Scientist: The target is a DUF1413 domain-containing protein from Bacillales: MKLIRLNVTDEEYDALYGQALENGYGSIPEYLRYLLFDEKPDTEVDYEELLKLFEEAVLQRNDDKEFRVRDCFDPVIWRSIDITARRTLGRMIIHKVEKRNWLPIVPTKKDSGNAQWYRKRSE

The starting binder is a nanobody: QLQLVESGGGLVQAGGSLRLSCTASGSARFMGWFRQGPGKEREFVAVISVSSGTTYYVDSVKGRFTISRDNAKNTLYLQMNSLKSEDTAVYYCAALSANPESNKTYWGKGTRVTVSS

Folding the sequences together gives this model.
Amino acid sequence: MKLIRLNVTDEEYDALYGQALENGYGSIPEYLRYLLFDEKPDTEVDYEELLKLFEEAVLQRNDDKEFRVRDCFDPVIWRSIDITARRTLGRMIIHKVEKRNWLPIVPTKKDSGNAQWYRKRSE
Amino acid sequence: QLQLVESGGGLVQAGGSLRLSCTASGSARFMGWFRQGPGKEREFVAVISVSSGTTYYVDSVKGRFTISRDNAKNTLYLQMNSLKSEDTAVYYCAALSANPESNKTYWGKGTRVTVSS
């Protein structure tokens, strides 16, 4: 096992981070291995499906109450997803909300458990 | 009113195998298996996404249990290999909605699995 080191600019880092998340990778190293060696991600979690379910739940909400990502899923399904995948999903959601204006929600706060909260924007 | 009917439970020696089946009268976004051991709460075992086929397992059964589905028969399976006494439980088939406003889980009546040493 050999370590390779590469210095990148802050802009290059942010681009790689966003690209990794947008392409279904939980980290820059995982994404780089895909680009360089065609190494596929662990297929235990279908993030595209989970993102679609989150989108559907958000669009169906008709109130201005704050909510977490977990509040948009059946509790049984949420518990079936491991913690690493939940964290990656959370990063994908905040990235798409902040950088791509994906959904009519705004991040509001993080709680003591480090969960990101959101509220629907009033129109 | 989604109907779920489990079958395939029984008595088996430790190290043995069983295959559980669950026939559903309708569709759901996720289907799964849960179990309740003596004096314990009902716990997640495995879930499959109906549309994507992606599977999720509790750690204690990974590598031993396989969830699968026959779309044509609307039938869910759980192949249980290398059974341990800790796997003794009533196993329930479940149909899950991803919709938070109708977060209703439909349960079967359960099928008993007993693993003897």

How does it sit?

Colleague: All structures and binding outcomes here are computed, not measured. Numbering is sequential along each chain, without an antibody scheme.

The binder's S49, S51 and S52 hydrogen-bond to target E49, its R29 forms a salt bridge with target E56, and its N99 hydrogen-bonds to target Q60. Binder F30, F34, L96 and A98 cover a hydrophobic patch made by target L53, V76 and I77. Around this, binder F44, T54, Y56 and P100 add packing.

Scientist: In the first round, does binder substitution P100S help or hurt?

Colleague: It is predicted to hurt. The proline rests against target A57, while the serine variant cannot be placed reliably. Proline's packing or rigidity may support this arrangement of the loop. The start remains the template, meaning the best design so far.

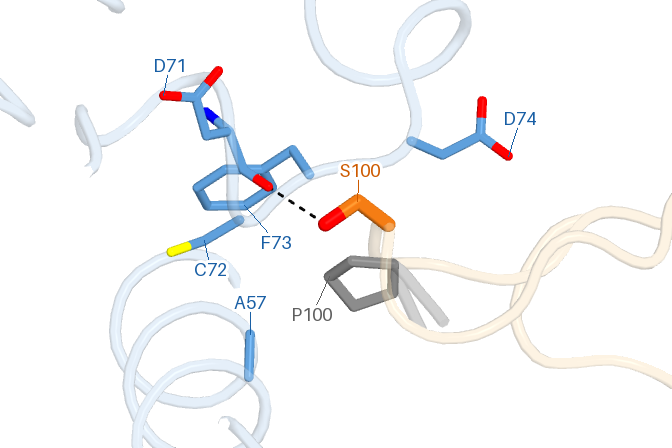
P100S is shown with the old side chain gray, the new one orange, and target A57 and D71 to D74 blue. These views use one predicted model apiece and draw its polar contacts as dashes; the text goes by what most predictions agree on, which may be fewer bonds.

Scientist: What is expected of R29N, T54N and T105H together?

Colleague: Binding is likely impaired relative to the template. Binder R29 meets target L53 and E56, T54 packs against target D46, and T105 grazes target D74. No dependable pose emerges. Neutral asparagine cannot keep arginine's salt bridge, but any of the substitutions could be responsible.

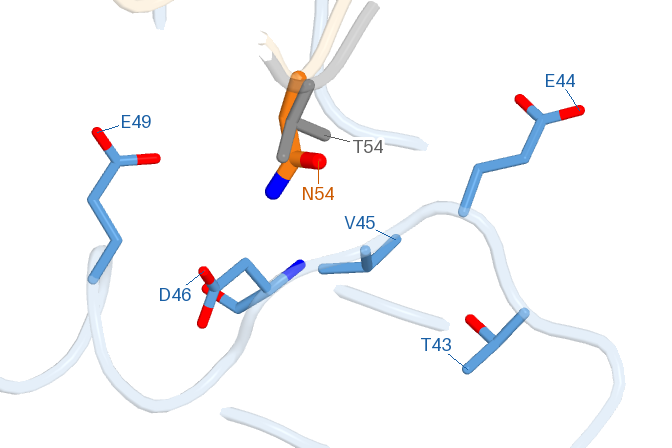
T54N is shown with target T43 to D46 and E49.

Scientist: Does R29Y make the binder stick better?

Colleague: No, predicted binding is far worse. Arginine both lies against target L53 and pairs its charge with target E56. The tyrosine variant has no settled placement. Tyrosine offers packing surface but no positive charge, which suggests the charge matters.

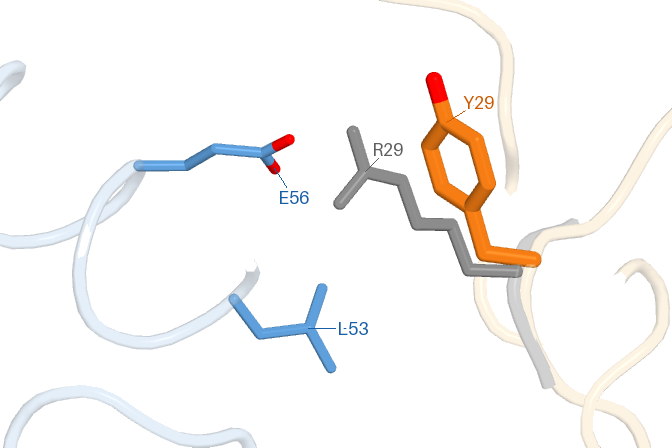
R29Y is overlaid on the template's pose, beside target L53 and E56.

Scientist: Would an S52H variant lose grip?

Colleague: Yes, its modelled grip loosens. The serine hydrogen-bonds to target E49, and with histidine the pose becomes uncertain. A bulky ring may not reproduce the geometry of that short hydroxyl.

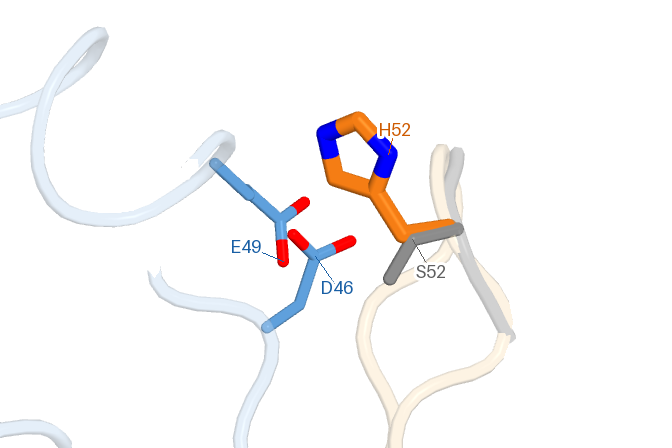
S52H is overlaid on the template's pose, near target D46 and E49.

Scientist: Do S49H, Y56N and A98K raise, lower or preserve binding?

Colleague: They lower predicted binding sharply. In the template, S49 bonds to target E49, Y56 lies against target V45 and S80, and A98 meets target L53. The variant's contacts are unresolved. Crowding, lost aromatic surface or a charge beside leucine could each contribute.

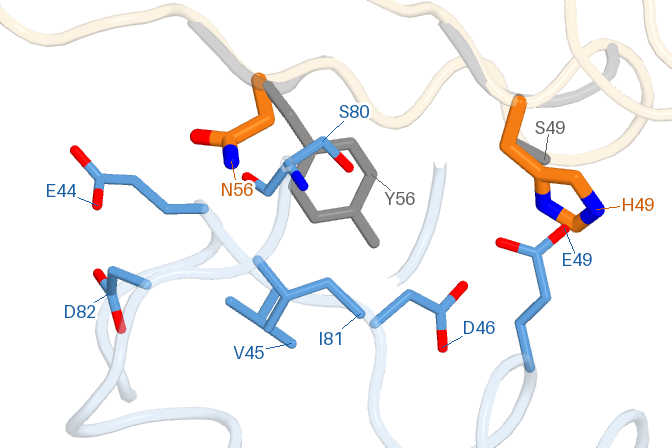
Y56N and S49H are overlaid on the template's pose, with target residues including V45, E49 and S80.

Scientist: What do T54S and S97E do to affinity?

Colleague: They greatly reduce expected affinity, leaving no trustworthy pose. Binder T54 sits against target D46, and binder S97 skims target D74 and I77. Glutamate might repel that nearby D74, but this round cannot separate its effect from losing threonine's methyl group.

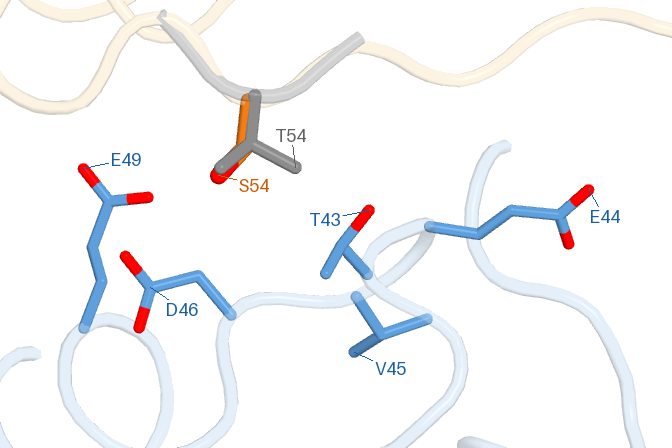
T54S is overlaid on the template's pose, near target T43 to D46 and E49.

Scientist: Does N99L help or hurt?

Colleague: It helps in the prediction and becomes the template. Asparagine's hydrogen bond to target Q60 gives way to leucine packing against target L53, E56 and A57. Binder L96 also loses contact with target V76. Burying a nonpolar side chain against the helix apparently outweighs both losses.

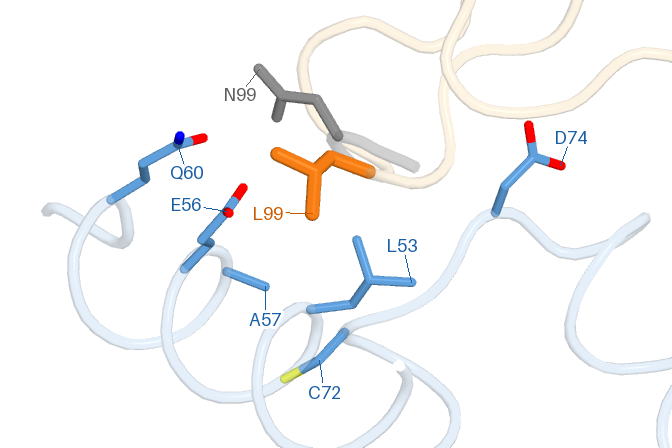
N99L is shown with target residues including L53, E56, A57 and Q60.

Scientist: How should F30R, S52G and Y56R compare with that template?

Colleague: Binding is likely much impaired. Binder F30 covers target L53 and I77, S52 bonds to target E49, and Y56 now meets target S80 and I81. The variant finds no clear position. Charged groups replace rings at hydrophobic contacts and glycine removes a hydroxyl, all plausible costs.

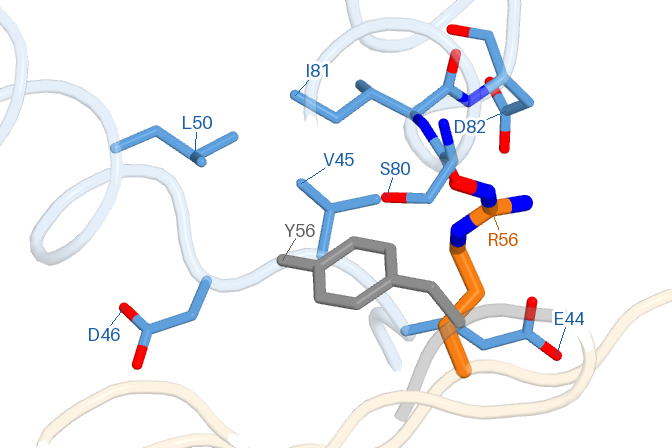
Y56R is shown with target residues including V45, L50, S80 and I81.

Scientist: Do P100S, E101P and T105V make it stick better?

Colleague: Yes, predicted binding improves, and all three carry forward. Beforehand, binder P100 packs against target C72 and F73, while E101 only brushes target A57, Q60 and R61. The pose then shifts: the new P101 packs against target C72, F73 and D74, which S100 touches lightly. Binder position 105 has no steady contact either way.

Elsewhere, binder F44 gains target V76 and I77, and F30 trades target I77 for E49. Binder R29 leaves target L53, and F34 leaves target V76. Since P100S alone hurts the starting design, the neighbouring proline may be taking over its role, though no variant isolates that.

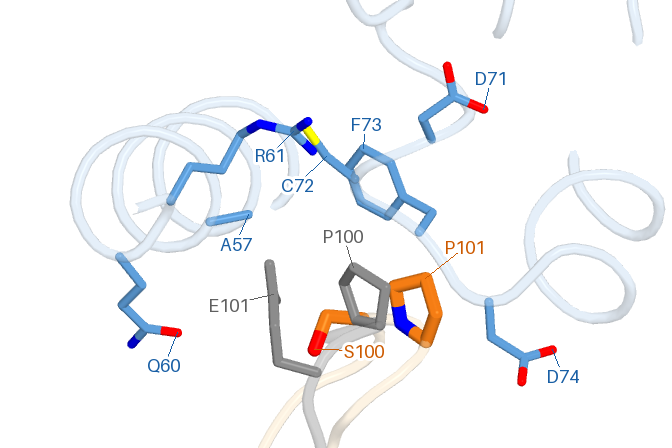
P100S and E101P are shown with target A57, Q60, R61 and D71 to D74.

Scientist: Would L99D with P101G loosen its grip?

Colleague: Yes, severely, by the prediction. Binder L99 now nestles against target L53 and I77, with a backbone-to-backbone hydrogen bond to target D74, and P101 covers target C72 to D74. No reliable arrangement replaces this. Aspartate probably suits the hydrophobic patch poorly, and glycine may slacken the loop.

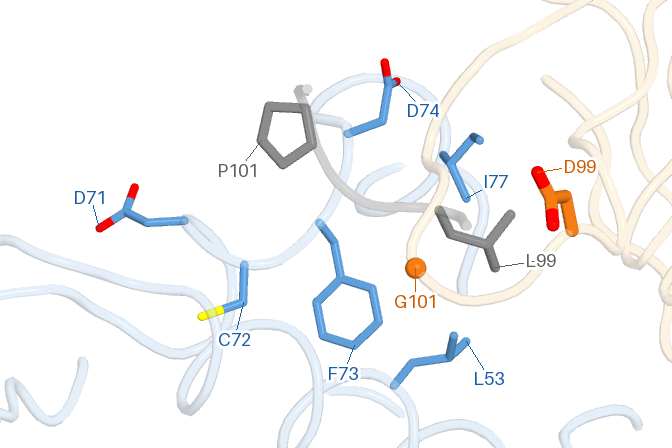
P101G and L99D are overlaid on the template's pose, with target L53, D71 to D74 and I77.

Scientist: Is binding raised, lowered or preserved by S49A, Y56H and P101M?

Colleague: Computed binding is lowered a great deal, and the pose is undetermined. Alanine cannot keep serine's bond to target E49. Histidine offers less surface than tyrosine, which now lies on target I77 and I81. Methionine replaces the rigid ring against target C72 to D74. Their separate shares are unknown.

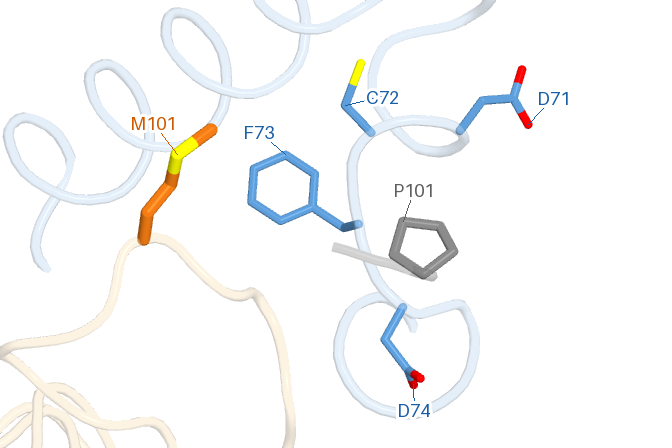
P101M is overlaid on the template's pose, beside target D71 to D74.

Scientist: What does T54S alone do to affinity?

Colleague: It reduces predicted affinity steeply, with no convincing placement. In this template the threonine only skirts target E44, V45, D46 and E49, so the contacts don't explain so large a loss from removing a methyl group.

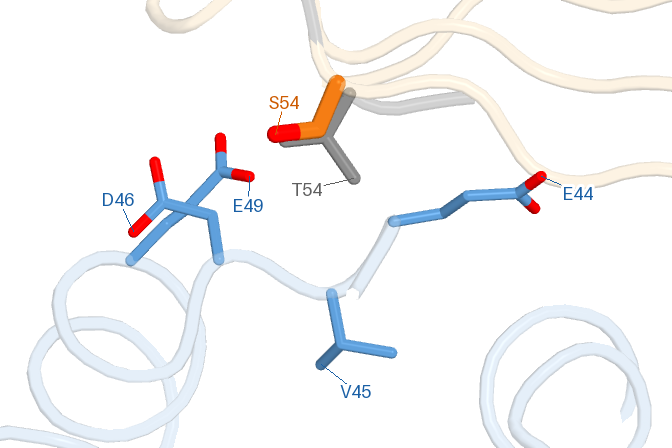
T54S is shown with target E44, V45, D46 and E49.

Scientist: Do R29Y and S100L together help or hurt?

Colleague: They are predicted to hurt badly. Tyrosine cannot keep the salt bridge to target E56, and leucine adds bulk where serine lightly touches target C72 to D74. The resulting pose is unclear. R29Y alone is very damaging in the starting design, so S100L need not be at fault.

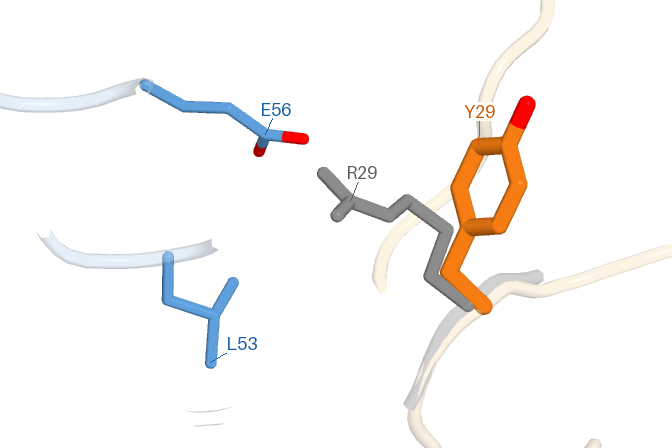
R29Y is overlaid on the template's pose, with target L53 and E56.

Scientist: What is the expected outcome of A98G with S102N?

Colleague: Binding is likely improved, and the pair joins the template. Binder A98 has no steady contact by now, whereas glycine just grazes target L53. Neither serine nor asparagine at binder position 102 holds a contact. The contacts explain little, although glycine might ease the backbone's fit next to L99.

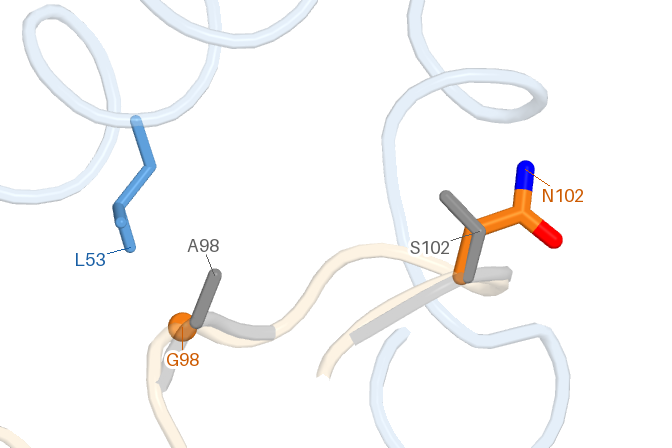
A98G and S102N are shown with target L53.

Scientist: Does the binder stick better with S52R and T54H?

Colleague: No, modelled binding is worse. Serine packs against target D46 and hydrogen-bonds to target E49. Arginine packs against both and target E48, and forms salt bridges with D46 and E48. Histidine turns threonine's glancing contacts into packing against target E44 to D46, with a hydrogen bond to the E44 backbone. Binder Y56 also gains target L50.

However, binder positions 51 and 52 both lose their hydrogen bonds to target E49. Those may be worth more than the additions, since salt bridges on a surface compete with water.

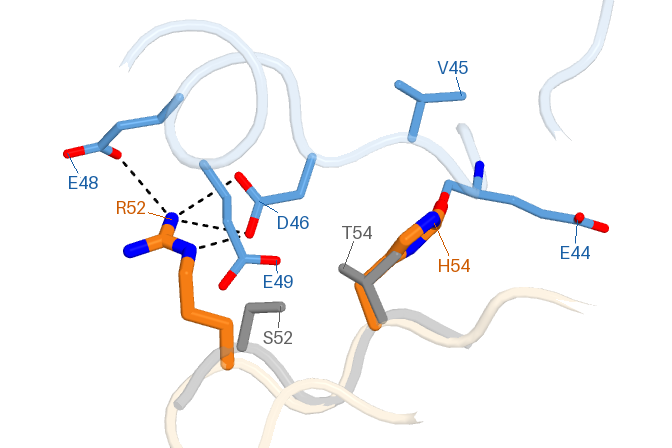
S52R and T54H are shown with target E44, V45, D46, E48 and E49.

Scientist: Would L99W cost it grip?

Colleague: Yes, its expected grip is far looser. Leucine fits against target L53 and I77 while its backbone bonds to target D74. With tryptophan, no firm pose appears. The large ring may not fit, suggesting that hydrophobicity alone is insufficient.

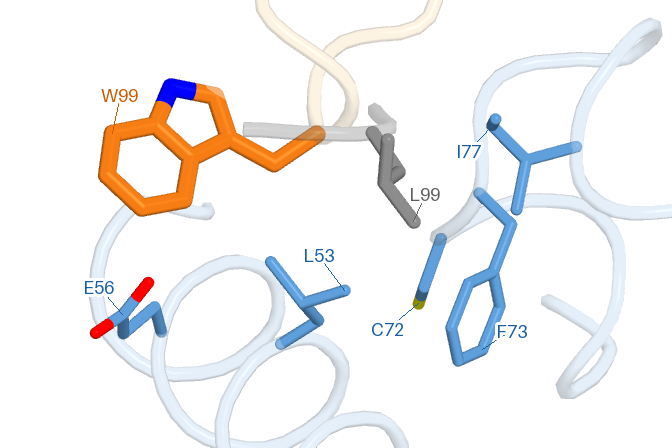
L99W is shown with target L53, E56, C72, F73 and I77.

Scientist: Which design is best overall?

Colleague: The one carrying A98G, N99L, P100S, E101P, S102N and T105V. It has a confidently modelled interface and is predicted to bind far better than the start: QLQLVESGGGLVQAGGSLRLSCTASGSARFMGWFRQGPGKEREFVAVISVSSGTTYYVDSVKGRFTISRDNAKNTLYLQMNSLKSEDTAVYYCAALSGLSPNNKVYWGKGTRVTVSS

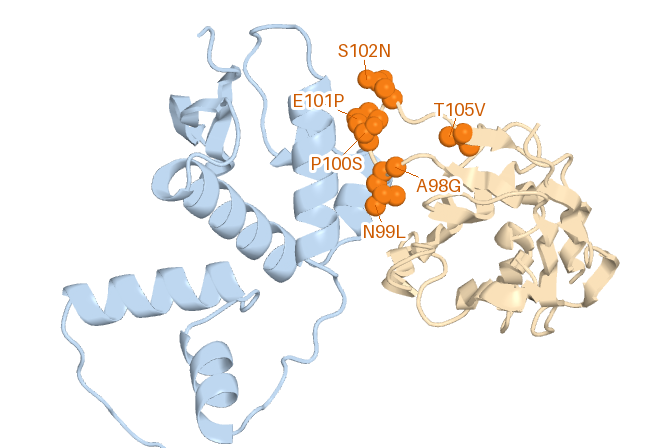
The final complex shows the target in pale blue and the binder in pale orange, with side chains changed from the start as orange spheres.

Scientist: What does this target want from a binder?

Colleague: The predictions favor well-fitted hydrophobic groups over target L53, V76, I77 and I81, supplied by the binder's aromatic F30, F44 and Y56 and its medium-sized L99. They favor binder P101 against the target's C72 to D74 loop, with L99 bonding to the backbone of target D74 and binder K62 to that of target S80. For the acidic surface, they favor small hydroxyls at binder 49, 51 and 52 around target E49, and a positive R29 opposite target E56.

They argue for keeping binder T54 despite its light contacts, and for avoiding tyrosine at binder 29, bulk at 52 and tryptophan at 99. Charges on the hydrophobic patch also look unfavorable, though that evidence comes only from combined substitutions.